Target, a DUF5615 domain-containing protein from Hyphomicrobiales: MNLDFLIDECLHRRLVDLAAARGHLAEHVVRLGLAGTPDGLIAGAAVGRGAVLVTNNRRDFRRIYARLPRHPGLAVIVPNGPLALQARLFEGLMIHLEDHAPADCLVEIDAAGAVTLEPWSAARSD

Starting binder, a nanobody (VHH): QVQLQESGGGLVQAGGSLRLSCAASGSLSSMIFVGWYRQAPGKQREFVAISDSAESFAAGSVKGRFTISRDNAKNTVYLQMNSLEPEDTAVYYCNVPWQGEQYWGQGTQVTVSA

Predicted starting complex, target first:
Amino acid sequence: MNLDFLIDECLHRRLVDLAAARGHLAEHVVRLGLAGTPDGLIAGAAVGRGAVLVTNNRRDFRRIYARLPRHPGLAVIVPNGPLALQARLFEGLMIHLEDHAPADCLVEIDAAGAVTLEPWSAARSD
Amino acid sequence: QVQLQESGGGLVQAGGSLRLSCAASGSLSSMIFVGWYRQAPGKQREFVAISDSAESFAAGSVKGRFTISRDNAKNTVYLQMNSLEPEDTAVYYCNVPWQGEQYWGQGTQVTVSA
């Protein structure tokens, strides 16, 4: 199944090429003219696009996504690092998500490449 | 289900203004994000503006010229477009993500002549 990713400005824009190489859609926030956008509205752009947001900024986006009743998924590349590390971890992330739907989930990949996928509480206020 | 209906498009000369409206069938106060996108002939749909209940943001190409707003009592989202340029010519769509789905209107044509 083809996924759609929105790559946050903290991550390298070349990750778009890696998603495309696996048959996914992706775009980087800077190329969309979203540089400097408040994090809540970056999340809004991802949700409005139907895209998994990929970021290194776990704390700010975890708080934002916790308030959303439904979303396409939040994916966090936990370690900071150069492009080579980001690329390796993003590829491992995509491989996992090709078999495990990210909607309504927090997805994290650590420095060792271990992926966790945690659904937000299914009991929403609606 | 959310139904969205855009209106207010038309032909305008460069430098002019238009206000687009998007009427929603559901309660806008329950919808966290509302947005405007546009698609010019032969191009991909592009982001124009987005807001939540507290903040709004417009794409760099229209920043300072376009303002998104909403009136929850009227269930209507607006896009105020000022200082229009021929490059703004496109079909404009409003967007509301709701309950895990993305809802779009049918679009309204804006044409800016030199």

The site centres on a target helix bearing Gly40, Leu41, Ala43, Gly44, Val47 and Gly48. The loop before it supplies Leu34, Thr37 and Pro38, and another loop adds Leu68. The surface is largely nonpolar, and its glycines leave the backbone accessible. Residues are numbered sequentially along each chain, without an antibody numbering scheme.

Nobody has measured binding here: every structure and outcome is a computational prediction. Each mutant is built on the running best and compared with it.

## Mutant 1: I32P and A54D

Q: Binder Ile32, in CDR1, rests on target Leu68, while Ala54, in CDR2, has no lasting contact. Should I32P with A54D go into the affinity-maturation round?

A: No; the pair is predicted to undermine binding. The mutant has no reliable bound position. Proline may distort CDR1, or the new charge may be unwelcome, but the effects cannot be separated.

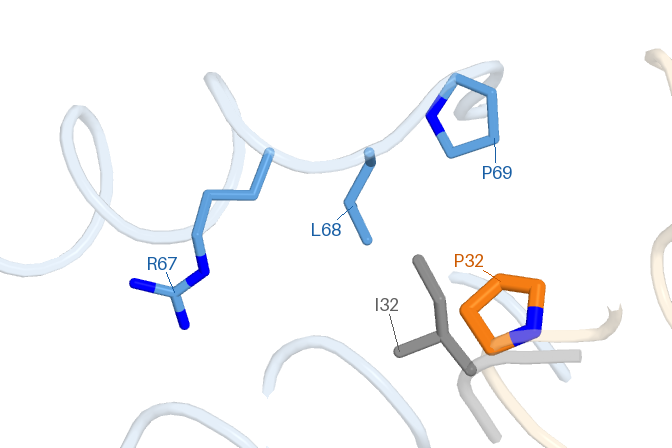
I32P near target Arg67, Leu68 and Pro69, with the old side chain gray, the new one orange and target residues blue. Here and below, any dashes link polar atoms that lie close in one sampled model; the discussion ignores those that don't recur across predictions.

## Mutant 2: E55T

Q: Binder Glu55, in CDR2, lies against target Pro38. Tell me if E55T compromises binding.

A: Yes, predicted binding is compromised, and the nanobody's placement becomes uncertain. Threonine is shorter and uncharged, so it may not replace glutamate's reach toward Pro38 in this setting.

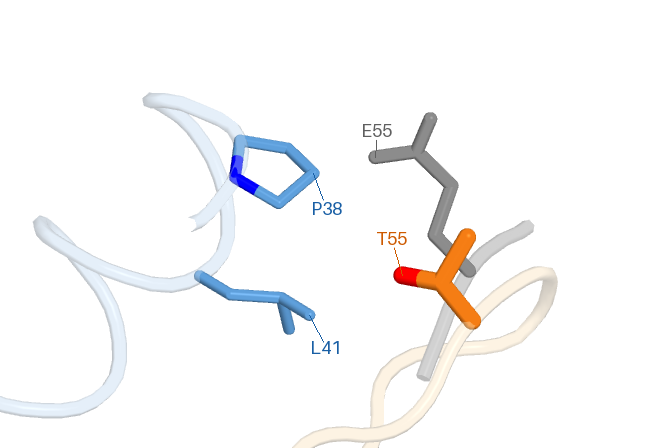
E55T with target Pro38 and Leu41.

## Mutant 3: F57Y

Q: Binder Phe57, in CDR2, touches target Leu34 and Thr37. Would F57Y be a gain or a loss for binding?

A: A predicted loss, with no dependable docking arrangement. Tyrosine only adds a hydroxyl to the ring's tip, which hints that room beside this target loop is limited.

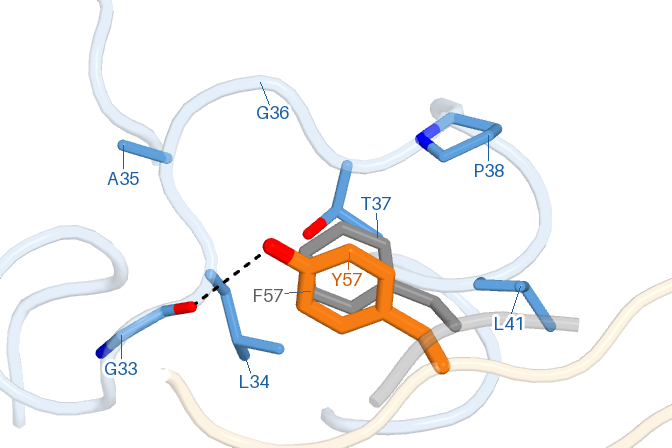
F57Y beside the target stretch from Gly33 to Pro38, and Leu41.

## Mutant 4: W98Y

Q: Binder Trp98, in CDR3, makes no consistent contact with the target. What's the verdict on W98Y?

A: Favourable: modelled binding improves, and this mutant becomes the running best. Tyr98 has no consistent contact either, so the interface does not explain the gain. An effect on CDR3's shape is possible.

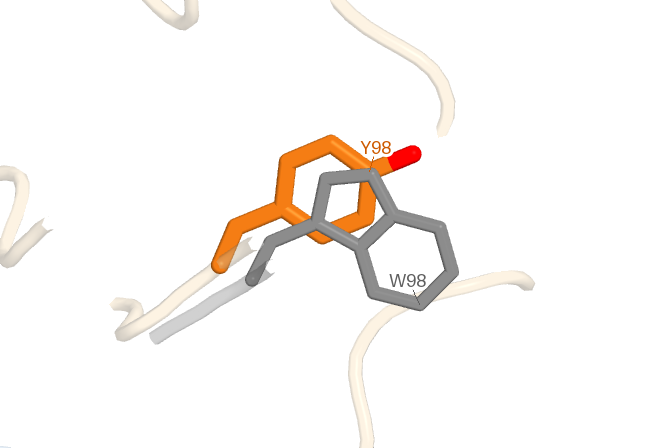
W98Y, with no target residue close enough to draw.

## Mutant 5: S51Q

Q: Binder Ser51, in CDR2, only grazes target Leu41. Should S51Q go into the next round?

A: No; it is expected to undermine binding severely. No convincing complex emerges. Glutamine is much longer than serine and may crowd the neighbouring binder residues Ile50 and Asp52, which meet Leu41 in the starting design.

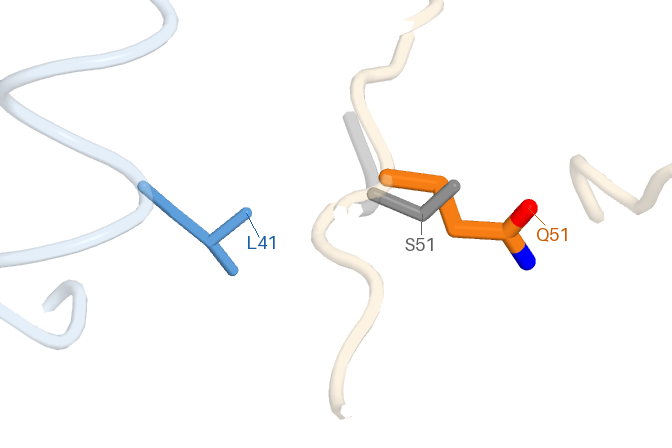
S51Q next to target Leu41.

## Mutant 6: F33K and F57H

Q: In the running best, binder Phe33 in CDR1 covers target Leu41, Gly44, Val47 and Leu68, and Phe57 lies along Gly36, Thr37 and Pro38. Tell me if F33K with F57H compromises binding.

A: Yes, badly, in the prediction, and the binding geometry is left unresolved. Lysine would bring a charge onto a nonpolar patch, a plausible cost, but His57 may share the blame.

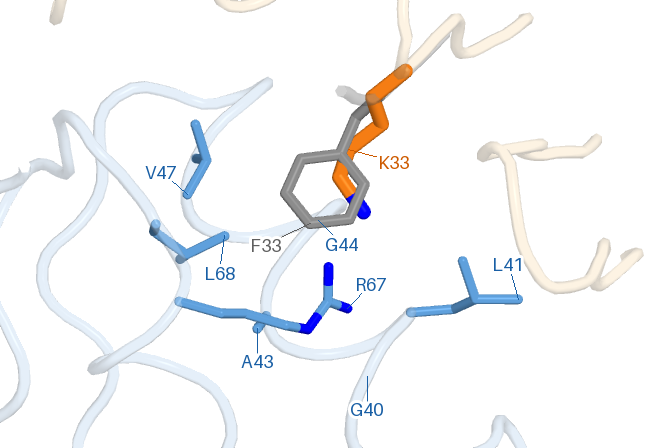
F33K laid onto the earlier design's pose, near target Leu41, Gly44, Val47 and Leu68.

## Mutant 7: F33W

Q: Binder Phe33 still sits on target Leu41, Gly44, Val47 and Leu68. Would F33W be a gain or a loss?

A: Neither one, as modelled, so the running best stays. Trp33 covers target Ala43, Gly44, Val47 and Leu68 and hydrogen-bonds to the Gly40 backbone. The indole offers both a broad face and an NH donor, yet the new bond brings no clear benefit here.

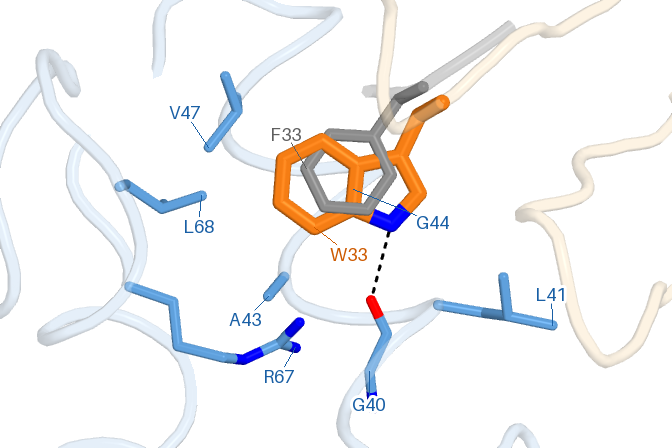
F33W with target Gly40, Ala43, Gly44, Val47 and Leu68.

## Mutant 8: F33W and F57D

Q: Binder Phe33 lies on the target helix and Leu68, and Phe57 on target Gly36, Thr37 and Pro38. What's the verdict on F33W with F57D?

A: Very favourable: predicted binding improves greatly, and both mutations enter the running best. Trp33 repeats its contacts from the previous mutant. Asp57 touches target Leu34 and hydrogen-bonds to Thr37, while binder Lys63 gains a hydrogen bond to the target's Gly33 backbone.

Since F33W alone is neutral, F57D makes the difference, though it may depend on Trp33. A short polar side chain probably fits this loop better than a ring.

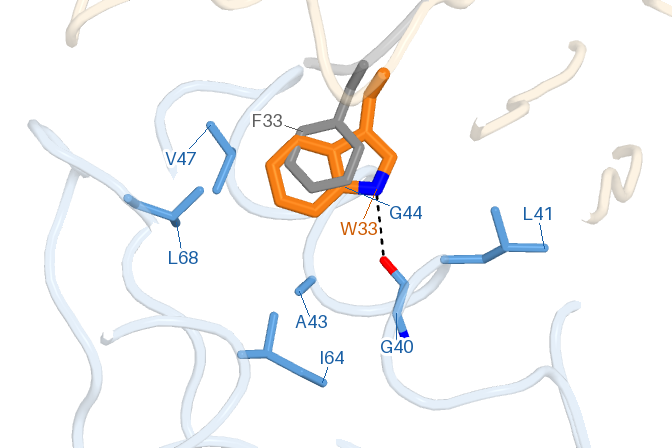
F33W with target Gly40, Ala43, Gly44, Val47, Ile64 and Leu68.

## Mutant 9: E55T

Q: Binder Glu55 still meets target Pro38, now with Asp57 nearby. Should E55T go into the round on this background?

A: No; it seems, in the model, to undermine binding heavily. The nanobody has no well-defined position. Asp57's hydrogen bond apparently cannot make up for the change at position 55.

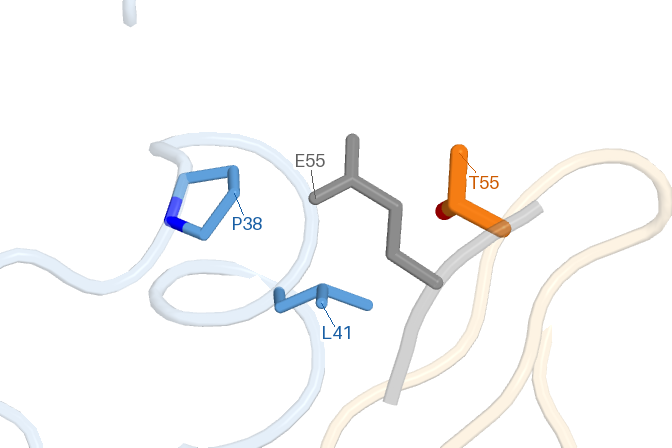
E55T beside target Pro38 and Leu41.

## Mutant 10: D52N and Q102N

Q: Binder Asp52, in CDR2, touches target Leu41. Binder Gln102, in CDR3, rests on target Gly48 and hydrogen-bonds to the Val47 backbone. Tell me if D52N with Q102N compromises binding.

A: Yes, computed binding is seriously compromised. Asn52 has no stable contact, and Asn102 bonds to the backbone of target Ala112, outside the original site. The nanobody appears to have moved, and either mutation could contribute.

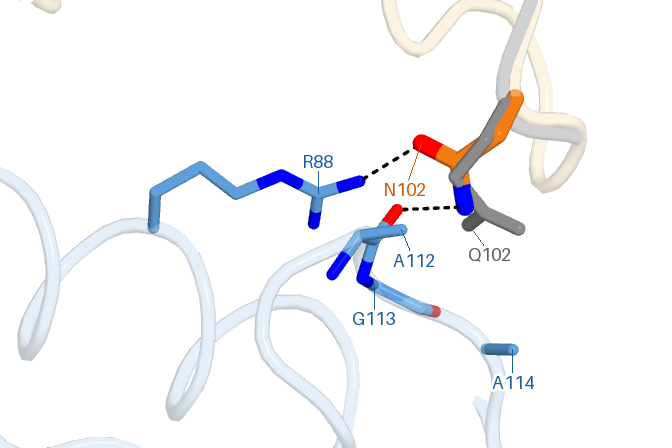
Q102N, with the old binder laid onto the new pose, near target Arg88, Ala112, Gly113 and Ala114.

## Mutant 11: D52N

Q: Binder Asp52 sits against target Leu41. Would D52N alone be a gain or a loss?

A: A loss, by prediction. Asn52 still touches Leu41, so the contacts offer no explanation. The two side chains are nearly the same shape, which suggests that aspartate's charge, or its hydrogen bonding within CDR2, matters.

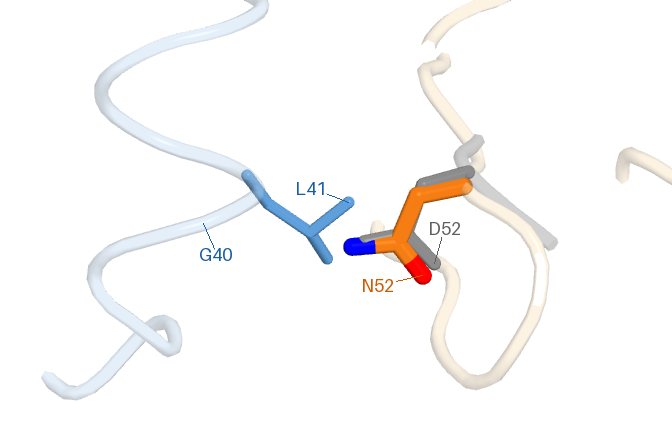
D52N with target Gly40 and Leu41.

## Mutant 12: Q102L

Q: Binder Gln102 lies on target Gly48 and hydrogen-bonds to the Val47 backbone. What's the verdict on Q102L?

A: Favourable: binding is predicted to improve, and Leu102 joins the running best. It stays on Gly48 without the hydrogen bond. Elsewhere, binder Trp33 now reaches target Ile64, and binder Pro97 loses touch with Gly48. A small resettling along the helix may outweigh the lost bond.

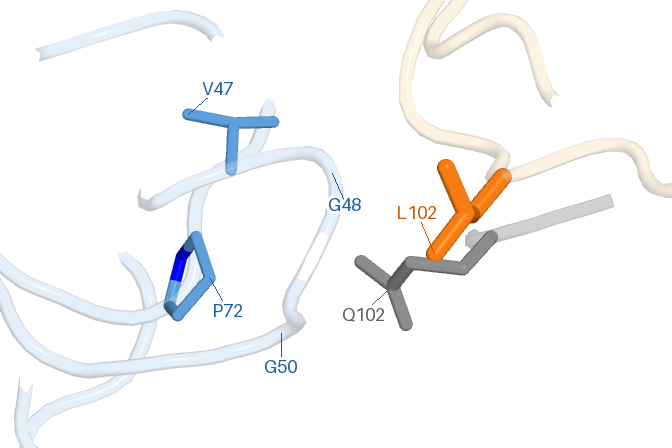
Q102L near target Val47, Gly48, Gly50 and Pro72.

## Mutant 13: E55T

Q: With Leu102 in place, binder Glu55 keeps its contact with target Pro38. Should E55T go into the round now?

A: No; a large drop in binding is predicted, and no trustworthy placement is found. Leu102, across the interface, does not seem to relieve the dependence on Glu55.

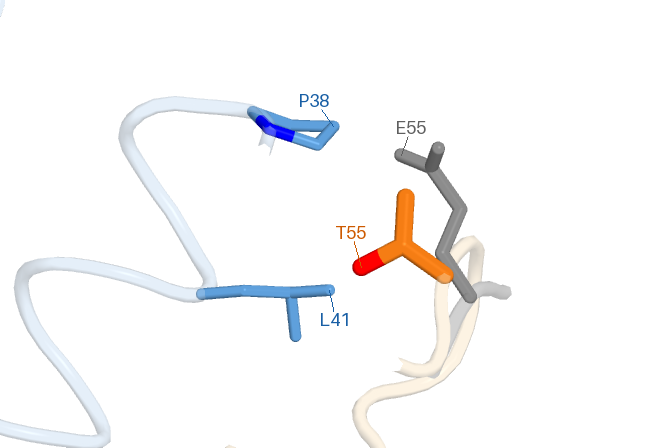
E55T laid onto the earlier design's pose, beside target Pro38 and Leu41.

## Mutant 14: D57W and A59D

Q: Binder Asp57 touches target Leu34 and hydrogen-bonds to Thr37, and binder Ala59, also in CDR2, just brushes target Leu32. Tell me if D57W with A59D compromises binding.

A: Yes, modelled binding suffers greatly, and the complex is poorly defined. Tryptophan replaces the carboxylate with a bulky ring, while Asp59 would put a charge near a leucine. Both are plausible costs, and neither is tested alone.

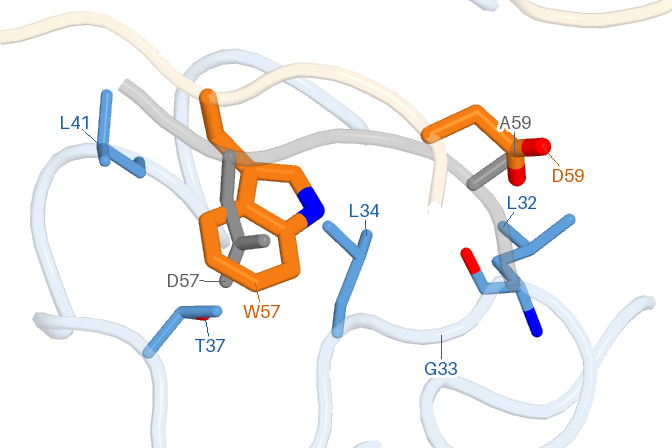
D57W and A59D near target Leu32, Gly33, Leu34, Thr37 and Leu41.

## Mutant 15: D52N

Q: Binder Asp52 remains against target Leu41 in the Leu102 design. Would D52N be a gain or a loss here?

A: A large predicted loss. This time the nanobody cannot be placed with confidence. The result again suggests that the carboxylate does something an amide cannot, although Leu41 offers it no charged partner.

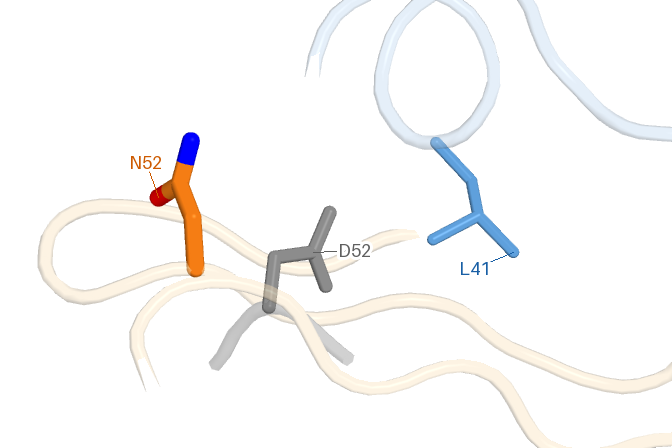
D52N beside target Leu41.

## Mutant 16: E55T and L102N

Q: Binder Glu55 touches target Pro38, and binder Leu102 touches target Gly48. What's the verdict on E55T with L102N?

A: Neutral. Predicted binding is about unchanged, and the running best stays. Thr55 rests on target Leu41, while Asn102 touches Gly48 and hydrogen-bonds to the backbones of Val47 and Gly48. Binder Trp33 loses target Ile64, and binder Asn95 loses its bond to the Gly48 backbone.

Because E55T alone is costly on this background, Asn102 appears to compensate, perhaps by anchoring a slightly different fit.

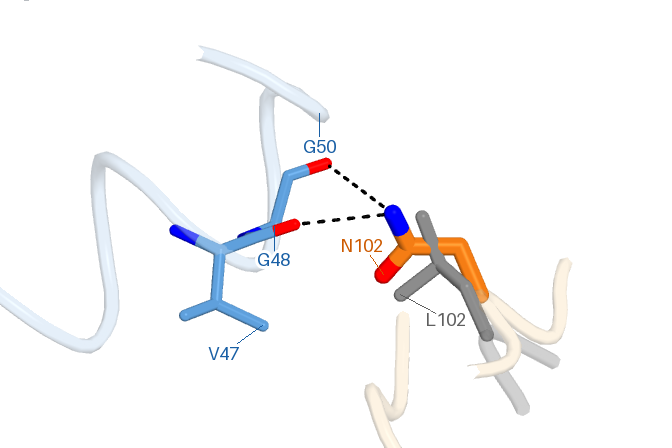
L102N with target Val47, Gly48 and Gly50.

## Mutant 17: P97G

Q: Binder Pro97, in CDR3, sits against target Val47. Should P97G go into the round?

A: No; it is predicted to undermine binding sharply, leaving no clear bound arrangement. Glycine removes the nonpolar ring and frees the backbone, so both the Val47 contact and the loop's shape probably suffer.

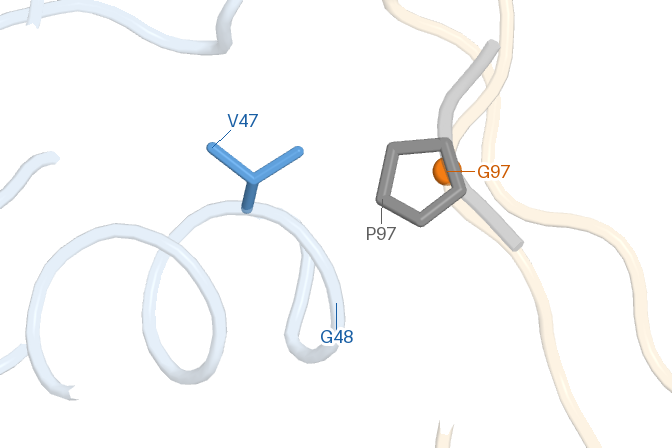
P97G near target Val47 and Gly48.

## Mutant 18: D52N and E55T

Q: Binder Asp52 and Glu55 touch target Leu41 and Pro38, respectively. Tell me if D52N with E55T compromises binding.

A: Yes, expected binding falls steeply, with no credible docking position. Each mutation is costly alone, and removing both CDR2 charges together offers no rescue.

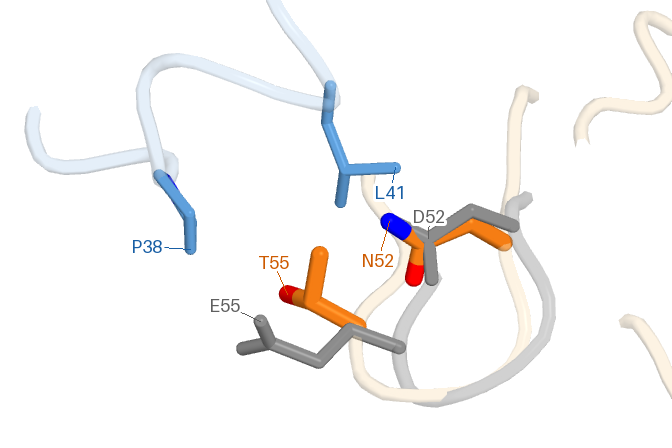
E55T and D52N laid onto the earlier design's pose, near target Pro38 and Leu41.

## Mutant 19: E55T and E101V

Q: Binder Glu55 meets target Pro38, while binder Glu101, in CDR3, has no persistent contact. Would E55T with E101V be a gain or a loss?

A: A heavy loss in the prediction, and the nanobody's position is again uncertain. E55T could account for this by itself. Val101 does not compensate as Asn102 appears to, and its own effect is unknown.

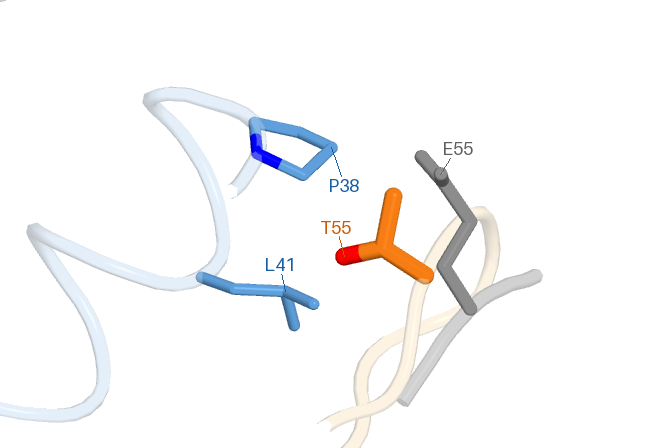
E55T laid onto the earlier design's pose, with target Pro38 and Leu41.

## The overall best

Mutant 12 is the best design, carrying F33W, F57D, W98Y and Q102L. It is predicted to bind far better than the starting nanobody, with moderate confidence in the modelled interface.

Final sequence: QVQLQESGGGLVQAGGSLRLSCAASGSLSSMIWVGWYRQAPGKQREFVAISDSAESDAAGSVKGRFTISRDNAKNTVYLQMNSLEPEDTAVYYCNVPYQGELYWGQGTQVTVSA

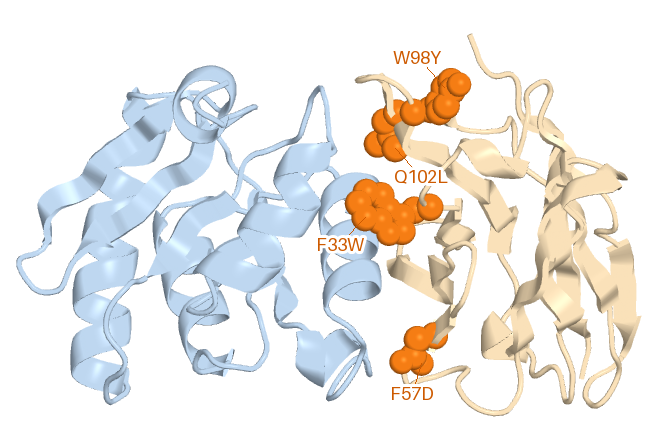
The whole final complex, with the target pale blue, the binder pale orange and the side chains that differ from the start as orange spheres.

## What this target wants

Along the target helix, the predictions favor nonpolar cover with a few backbone hydrogen bonds. Binder position 33 suits an aromatic ring: Trp33 spans Ala43, Gly44, Val47, Ile64 and Leu68 and bonds to Gly40, although phenylalanine does about as well where directly compared. Pro97 is favored against target Val47, and leucine over glutamine at 102, against Gly48. Behind these contacts, tyrosine is preferred to tryptophan at binder position 98.

Toward the target's preceding loop, the predictions favor an acidic CDR2, with Asp52 on Leu41, Glu55 on Pro38 and the short Asp57 bonded to Thr37. None forms a listed salt bridge, so simple charge pairing is not an evident explanation.

Other binder residues support the interface but are never varied. Phe47 and Ile50 cover target leucines, while Gly60, Lys63 and Asn95 bond to the target backbone at Leu32, Gly33 and Gly48.

The predictions argue against large rings at binder position 57, glutamine at 51, asparagine at 52 and glycine at 97. Threonine at 55 is tolerated only alongside Asn102. Pro32, Lys33, Asp54 and Asp59 appear only in unfavourable pairs, so they call for caution, with their individual effects unresolved.